# A nanobody against a ribonuclease P protein

The surface covered by this nanobody had two main parts: a loop displaying aspartate, leucine, proline and tyrosine in a row, and an arginine-rich stretch near the N terminus. Both belong to the target, the protein component of ribonuclease P from Chloroflexota.

Target sequence: MIAVRSSVRRRYRLRSKDRFQQVRRQGRSYKHRLVILVTLPNDLPYSRFGFTASRRIGNAVKRNRARRLMREAVRLRLGDIKPGWDAVFIARKPIVDATFHEVRAACEALLTQADLLQHPDPNAISPRSP

Starting nanobody: QVQLQESGGGLVQAGGSLRLSCTASGRTFSNFAMGWFRQAPGKDREFVAAIWFSDGDTDNAGSVKGRFTISRDNAKNTVYLQMNSLKPEDTAVYYCAAYEFDSSGTSLVKSYWGQGTQVTVSS

Predicted structure:
């Protein structure tokens, strides 16, 4: 049973094009210099995450790097994120010159602003990493 | 075509226990999850716990971890939420939910909701 996953689990990926657009249109937006986060409730027993970078931020290599850094930042906090939300992370142009540590800090600040981080019960065992 | 019936709510003293039940009727699922959400007056509905029927995997909200245990009886299509060490902040309407996934197990086909059962924890 003990398979260690190195990335966001498949069920945690926001894959529906229509839902992705719905979140962007109807969700609540939180902004950081490097990243925008948009959230919308989903009423599911898990949260789903989408990562996007428009052509405005650079070529395909730069866009792929931006998506990867945001995905990895979220993966590190996945066990602390409240279930029940669809969240879209949108790269902004300055991300192309940012380090991973800066992207991670941006994503954490946005998750905090959105109140998406759980405050574990002091007596509870930490959530497992998917 | 799928109907959920909750039971087991009520009034209980802080520190006490309750067990909620939810039975799904109408059809059998191979890629199926059931769980509980709760909503206190004036607050958003929040996730409590879920169990996947295919492998028995569970998830709990951080606020109830270690106190609430979700379990299942596949023969009866029923889930149970054992709630121990109850606190006044656990007071809410508890809603059962069921989730039907496609053959791959990754895409949600449909969700179903119960009418809710009241849990009140007095101090």
């Amino acid at each position: 049973m003990i398979a260690v996953r190195s990335s966001v689990r498949r069920r945690y990926r926001l894959r529906s094009k229509d839902r992705f657009q719905q979140v962007r249109r109807q969700g609540r937006s939180y902004k950081h210099r490097l990243v925008i986060l948009v959230t919308l409730p989903n009423d599911l027993p898990y949260s789903r995450f989408g990562f996007t970078a428009s052509r405005r931020i650079g070529n395909a290599v730069k866009r792929n790097r931006a998506r990867r850094l945001m995905r990895e930042a979220v993966r590190l906090r996945l066990g602390d994120i409240k279930p029940g939300w669809d969240a879209v992370f949108i790269a902004r142009k300055p991300i192309v010159d940012a380090t991973f540590h800066e992207v991670r800090a941006a994503c954490e600040a946005l998750l905090t602003q959105a109140d998406l981080l759980q405050h574990p019960d002091p007596n509870a065992i930490s959530p497992r990493s998917p | 075509q799928v109907q959920l019936q909750e039971s087991g709510g009520g009034l209980v003293q802080a520190g006490g226990s309750l067990r909620l039940s939810c039975t799904a009727s109408g059809r059998t699922f191979s890629n199926f999850a059931m769980g509980w959400f709760r909503q206190a007056p004036g607050k958003d509905r929040e996730f409590v716990a879920a169990i996947w029927f295919s492998d028995g995997d569970t998830d709990n909200a951080g606020s109830v971890k270690g106190r609430f245990t979700i379990s299942r009886d596949n023969a009866k299509n029923t889930v149970y939420l054992q709630m121990n060490s109850l606190k006044p902040e656990d007071t809410a309407v508890y809603y059962c939910a069921a989730y039907e996934f496609d053959s791959s197990g990754t895409s949600l086909v449909k969700s179903y909701w119960g009418q809710g059962t009241q849990v009140t924890v007095s101090s």

All structures and outcomes here were computed, and none was confirmed by experiment. Residues are numbered sequentially along each chain, without an antibody numbering scheme.

At the start, the nanobody's framework residues F37, F47 and W113, together with Y99 and F101 of CDR3, surrounded the target's D43–Y46 loop. W52 of CDR2 reached both that loop and the target's R11, while T106 of CDR3 met the target's R10 and R15. Each mutant was built on the best design so far, the current lead, and compared with it. All mutations were in the nanobody.

## The D43–Y46 loop and its surroundings

The first mutant combined Y99K and F101R in CDR3, and it was a poorer predicted binder. Y99 had hydrogen-bonded to the backbone of the target's D43 and rested against L44 and P45, while F101 lay against the target's Y46. The mutant could not be placed with confidence. Flexible, charged chains probably suited this largely nonpolar patch less well than rings, although the two mutations could not be judged separately.

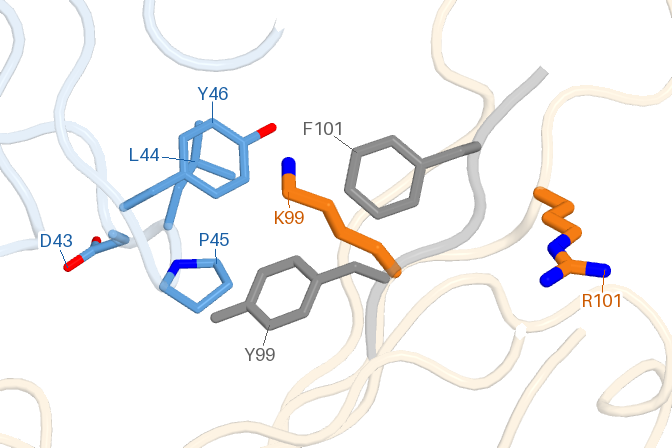
Y99K and F101R laid onto the earlier pose beside the target's D43–Y46, with old side chains in gray, new ones in orange and target residues in blue. Here and below, any dashes link polar atoms that lie close in one sampled model; the text goes by what most predictions agree on, which may be fewer bonds.

D59K, in CDR2, was predicted to diminish binding. The aspartate had formed a salt bridge with R128 in the target's tail, and the lysine version had no reliable pose. Reversing the charge beside such an arginine-rich protein may have turned attraction into repulsion.

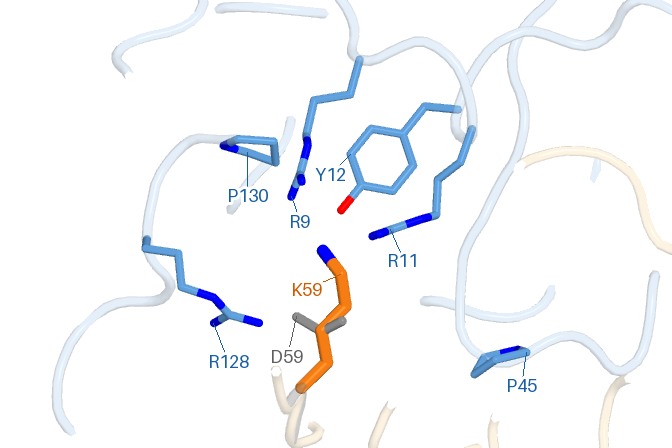
D59K laid onto the earlier pose, with the target's R9, R11, Y12, P45, R128 and P130.

With Y99W and G105N, both in CDR3, the modelled interface improved, and this mutant became the current lead. The nanobody shifted on the target, but W99 kept the tyrosine's hydrogen bond to D43 and its packing against L44 and P45. Position 105 had no consistent target contact before or after. The broader indole ring may have covered the loop better, though the gain belonged to the pair.

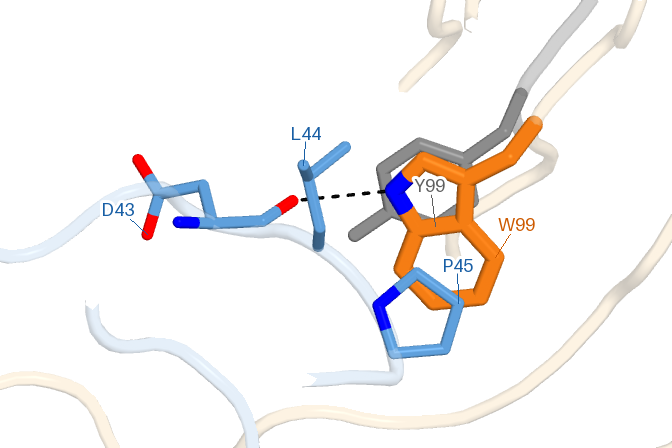
Y99W against the target's D43, L44 and P45.

The CDR2 mutation D57Y brought a large predicted loss. In the current lead, D57 formed a salt bridge with the target's R5, whereas the tyrosine mutant had no dependable placement. The mutation removed a charge and added a bulky ring at once, so this result alone could not say which mattered.

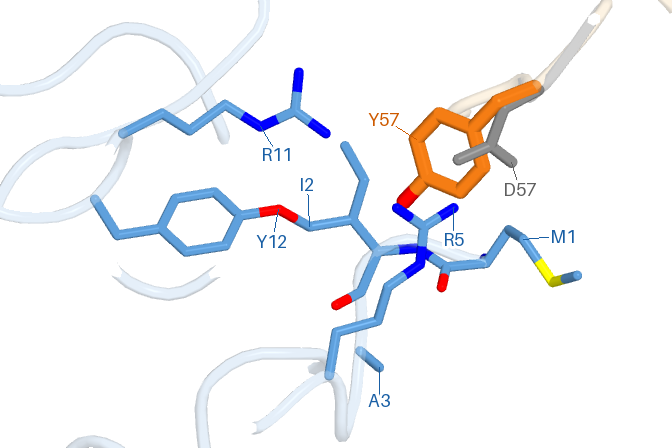
D57Y laid onto the earlier pose, near the target's M1, I2, A3, R5, R11 and Y12.

Next came W99Y with L108F, and the modelled interface deteriorated sharply. W99 and L108, both in CDR3, had each leaned on the target's L44, and no convincing pose remained once they were replaced. Tyrosine had fitted at 99 in the starting design, so crowding by the rigid F108 ring was a plausible contributor.

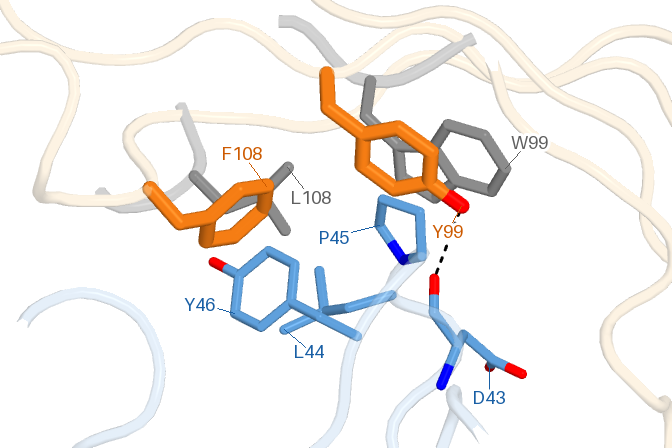
W99Y and L108F beside the target's D43, L44, P45 and Y46.

Pairing W99Y with F101L also gave a much poorer predicted binder. The original rings had together spanned the target's loop from D43 to Y46, and the mutant's position was uncertain. Leucine is hydrophobic but lacks a flat aromatic face to offer Y46, which may have compounded the smaller ring at 99.

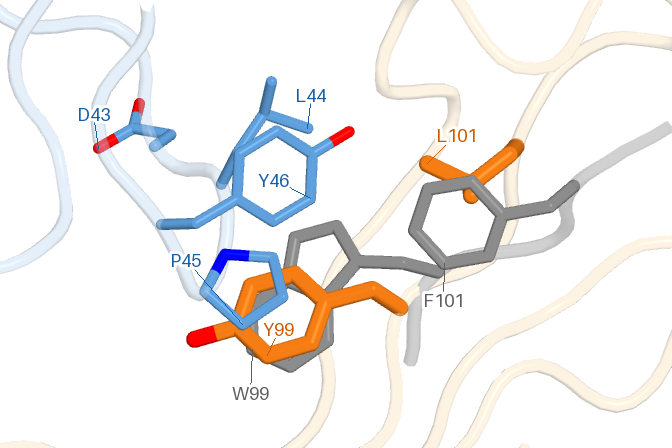
W99Y and F101L with the target's D43–Y46 loop.

T58L in CDR2, together with F101G, was predicted to diminish binding greatly. T58 had made no lasting contact with the target, while F101 had packed against Y46. The mutant gave no trustworthy pose. Glycine removed the ring and may have loosened CDR3, making it the likelier cause, but an indirect effect of T58L could not be excluded.

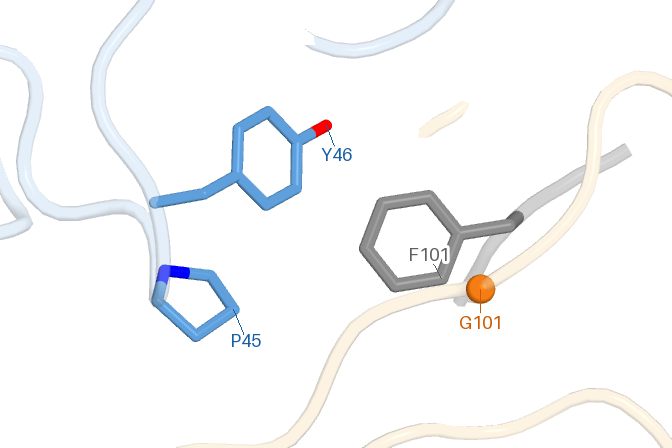
F101G laid onto the earlier pose, next to the target's P45 and Y46.

## CDR2 where it meets P45

W52Y produced a large predicted loss. The tryptophan had touched the target's R11, P45 and Y46. In a shifted pose, tyrosine still lay against R11 and even hydrogen-bonded to it, but no longer reached the other two. The larger ring seems to have tied the two parts of the site together, a role that a new hydrogen bond did not replace.

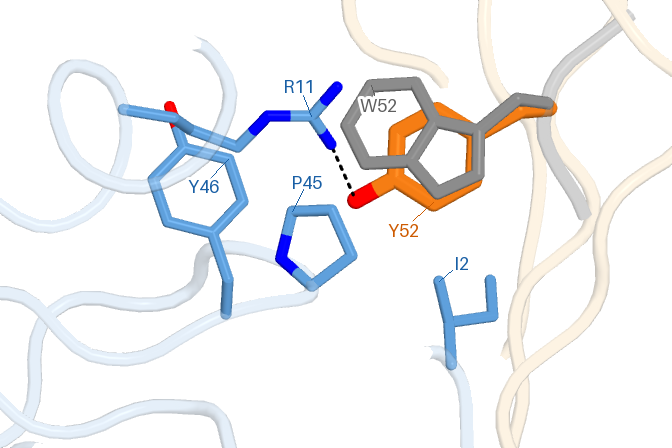
W52Y with the target's I2, R11, P45 and Y46.

The modelled interface also deteriorated badly with A50K. The alanine had only grazed the target's P45, and with lysine the complex could not be modelled confidently. A light contact need not mean spare room: a long, charged side chain probably could not fit so close to the proline.

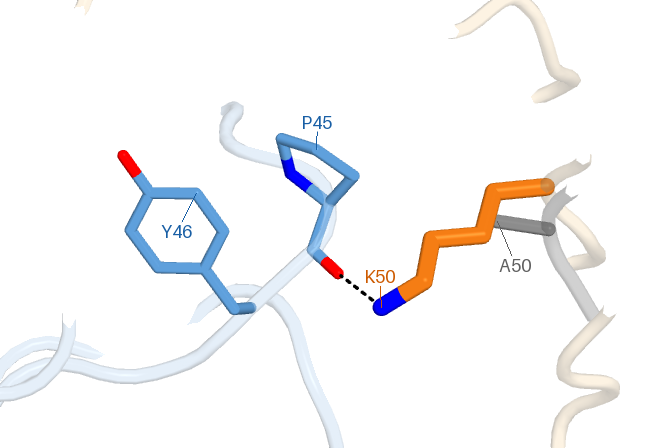
A50K beside the target's P45 and Y46.

## The N-terminal arginines and the binder's edge

S107Y, in CDR3, was predicted to boost binding and was carried into the current lead. Serine had just brushed the target's R15, whereas tyrosine packed against both R10 and R15. The nanobody's N105 and T106 also gained backbone hydrogen bonds to the target's R11, and its framework D44 came to rest on the target's P41. Aromatic rings pair well with arginine's long chain and flat, charged tip, which likely helped seat this part of CDR3.

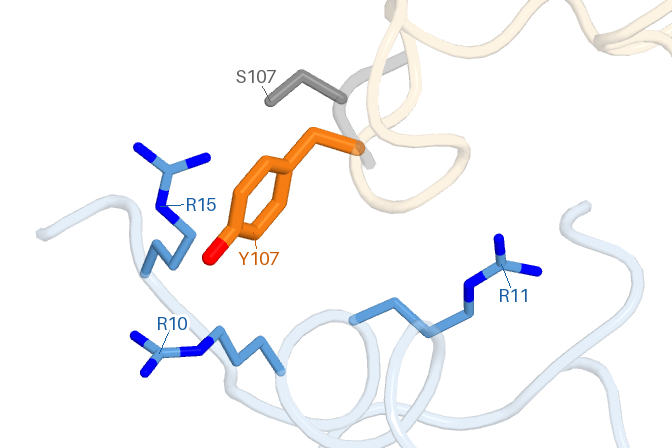
S107Y among the target's R10, R11 and R15.

D57S gave a predicted gain and joined the current lead as well. The aspartate had both packed against the target's R5 and formed a salt bridge with it, while serine made no persistent contact, so the contacts did not explain the improvement. The salt bridge was evidently dispensable, which suggested that the earlier loss with D57Y came from bulk.

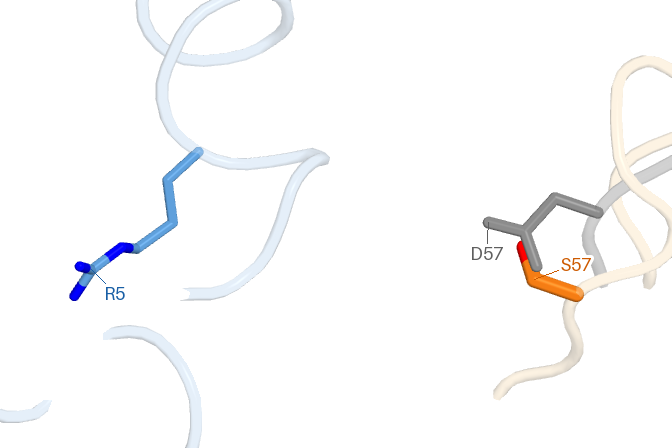
D57S and the target's R5.

N31T, in CDR1, left predicted binding essentially unchanged and was not kept. Neither residue engaged the target, consistent with one small polar group replacing another outside the interface. The nanobody's F37 picked up a contact with the target's G84, to no clear benefit.

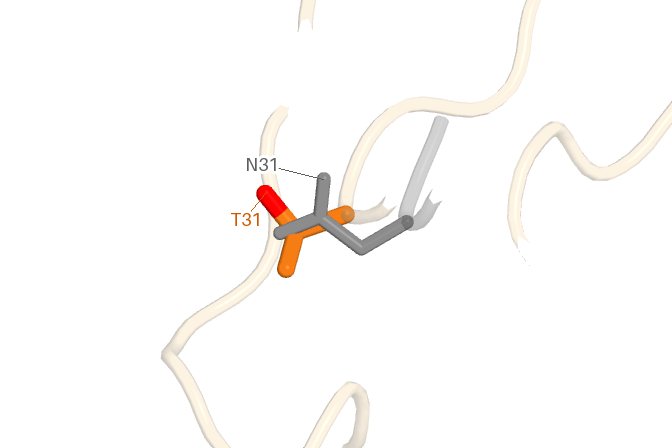
N31T, with no target residue close enough to be drawn.

## CDR3 across both patches

The mutant carrying F101V and L108F was a far poorer predicted binder. F101 had lain against the target's Y46 and L108 against L44, and the new pair yielded no credible pose. Valine may have been too short at one site, or phenylalanine too large at the other. Every mutant that changed either position had lost ground, but always with a second mutation present.

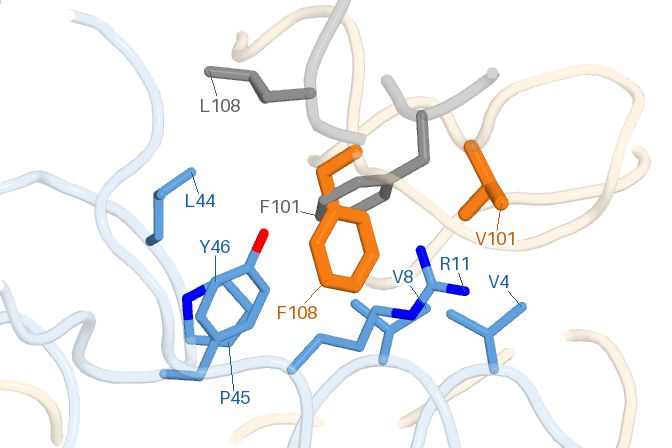
F101V and L108F near the target's V4, V8, R11, L44, P45 and Y46.

Combining N31T with Y107S caused a steep predicted loss. T31 again stayed clear of the target, and serine traded the ring's contacts with R10 and R15 for a faint touch on R15. The pose shifted, and the nanobody lost the contacts of F101 with Y46 and L108 with L44, as well as the N105 backbone hydrogen bond to R11. Its V109 reached the target's L44 instead. Since N31T alone had been neutral, the result pointed to Y107S, suggesting that the ring helped hold the rest of CDR3 in place.

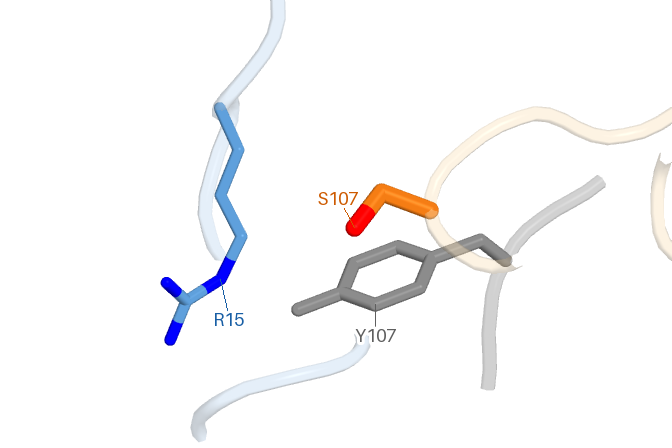
Y107S near the target's R15, with the old binder laid onto the new pose.

W99L was predicted to diminish binding severely. Tryptophan had hydrogen-bonded to the backbone of the target's D43 while covering L44 and P45, and the leucine mutant found no secure placement. This single mutation showed that hydrophobicity alone was not enough in the model. Leucine lacks both a broad ring and a side-chain hydrogen-bond donor, and either could have mattered.

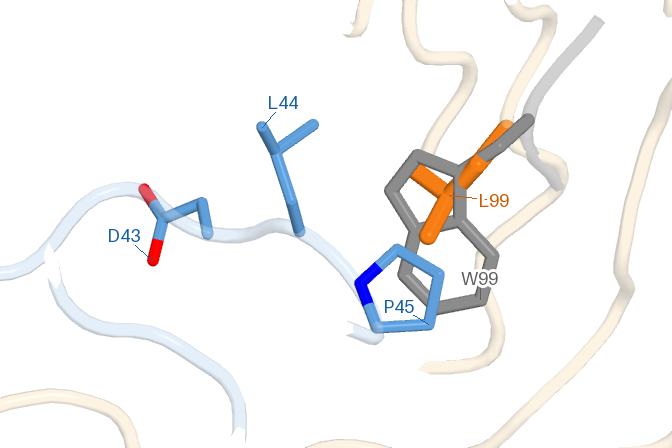
W99L laid onto the earlier pose, against the target's D43, L44 and P45.

With Y107F, the modelled interface held about level, and the current lead kept its tyrosine. Phenylalanine packed against the target's R10 and R15 just as tyrosine had. The ring therefore appeared to do the work, with little help from the hydroxyl.

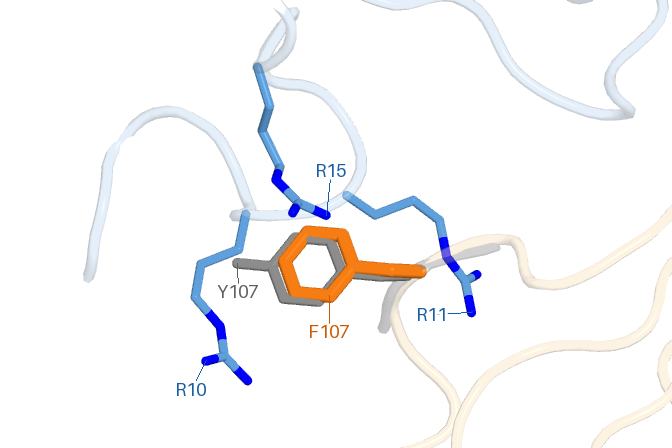
Y107F with the target's R10, R11 and R15.

W99Y with N105G, which restored both starting residues, made a poorer predicted binder. Y99 retained the hydrogen bond to the target's D43 and the packing on L44 and P45, and G105 kept the backbone hydrogen bond to R11. The contacts thus offered no explanation. The loss agreed with the pair's earlier gain, but left open whether the larger ring or the less flexible residue at 105 was responsible.

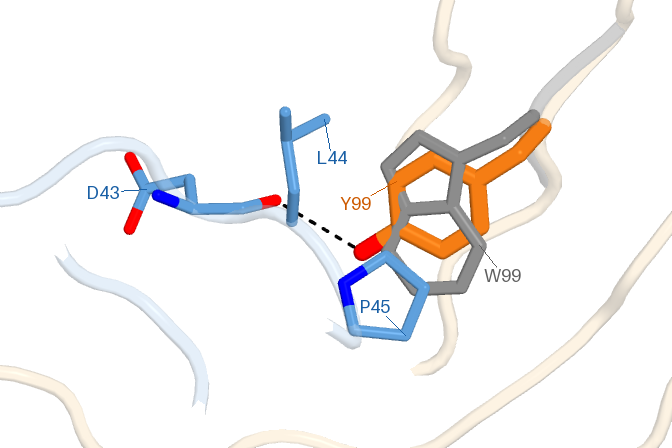
W99Y beside the target's D43, L44 and P45.

## The assembled interface

The best design overall carried D57S, Y99W, G105N and S107Y. It was a far better predicted binder than the starting nanobody, although confidence in its modelled interface was only moderate.

Final nanobody: QVQLQESGGGLVQAGGSLRLSCTASGRTFSNFAMGWFRQAPGKDREFVAAIWFSDGSTDNAGSVKGRFTISRDNAKNTVYLQMNSLKPEDTAVYYCAAWEFDSSNTYLVKSYWGQGTQVTVSS

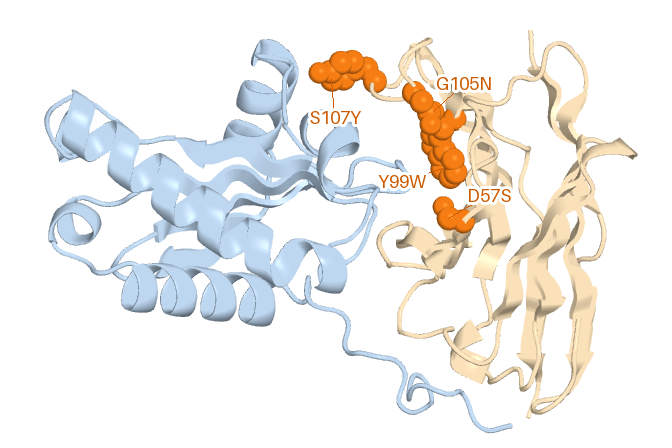
The final complex, with the target in pale blue, the nanobody in pale orange and the side chains that differ from the start as orange spheres.

## What this target wants

The predictions favored aromatic side chains across both patches. At nanobody position 99, that meant a ring able to cover the target's L44 and P45 and donate a hydrogen bond to the D43 backbone, ideally tryptophan paired with N105. Position 52 called for tryptophan to span the target's R11, P45 and Y46. At 107, either tyrosine or phenylalanine suited the target's R10 and R15, with neighbouring residues 105 and 106 forming backbone hydrogen bonds to R11.

Keeping F101 against the target's Y46 and L108 against L44 was also favored, though only double mutants supported this. The nanobody's framework added F37, F47 and W113 around the same loop, and a salt bridge from its R45 to the target's D43, none of which was tested by mutation.

Small residues did best at positions 50 and 57, with serine preferred at 57 even at the cost of a salt bridge. The predictions argued against lysine at 50 or 59, a bulky ring at 57, and shrinking the aromatic side chains that covered the target's loop and arginines.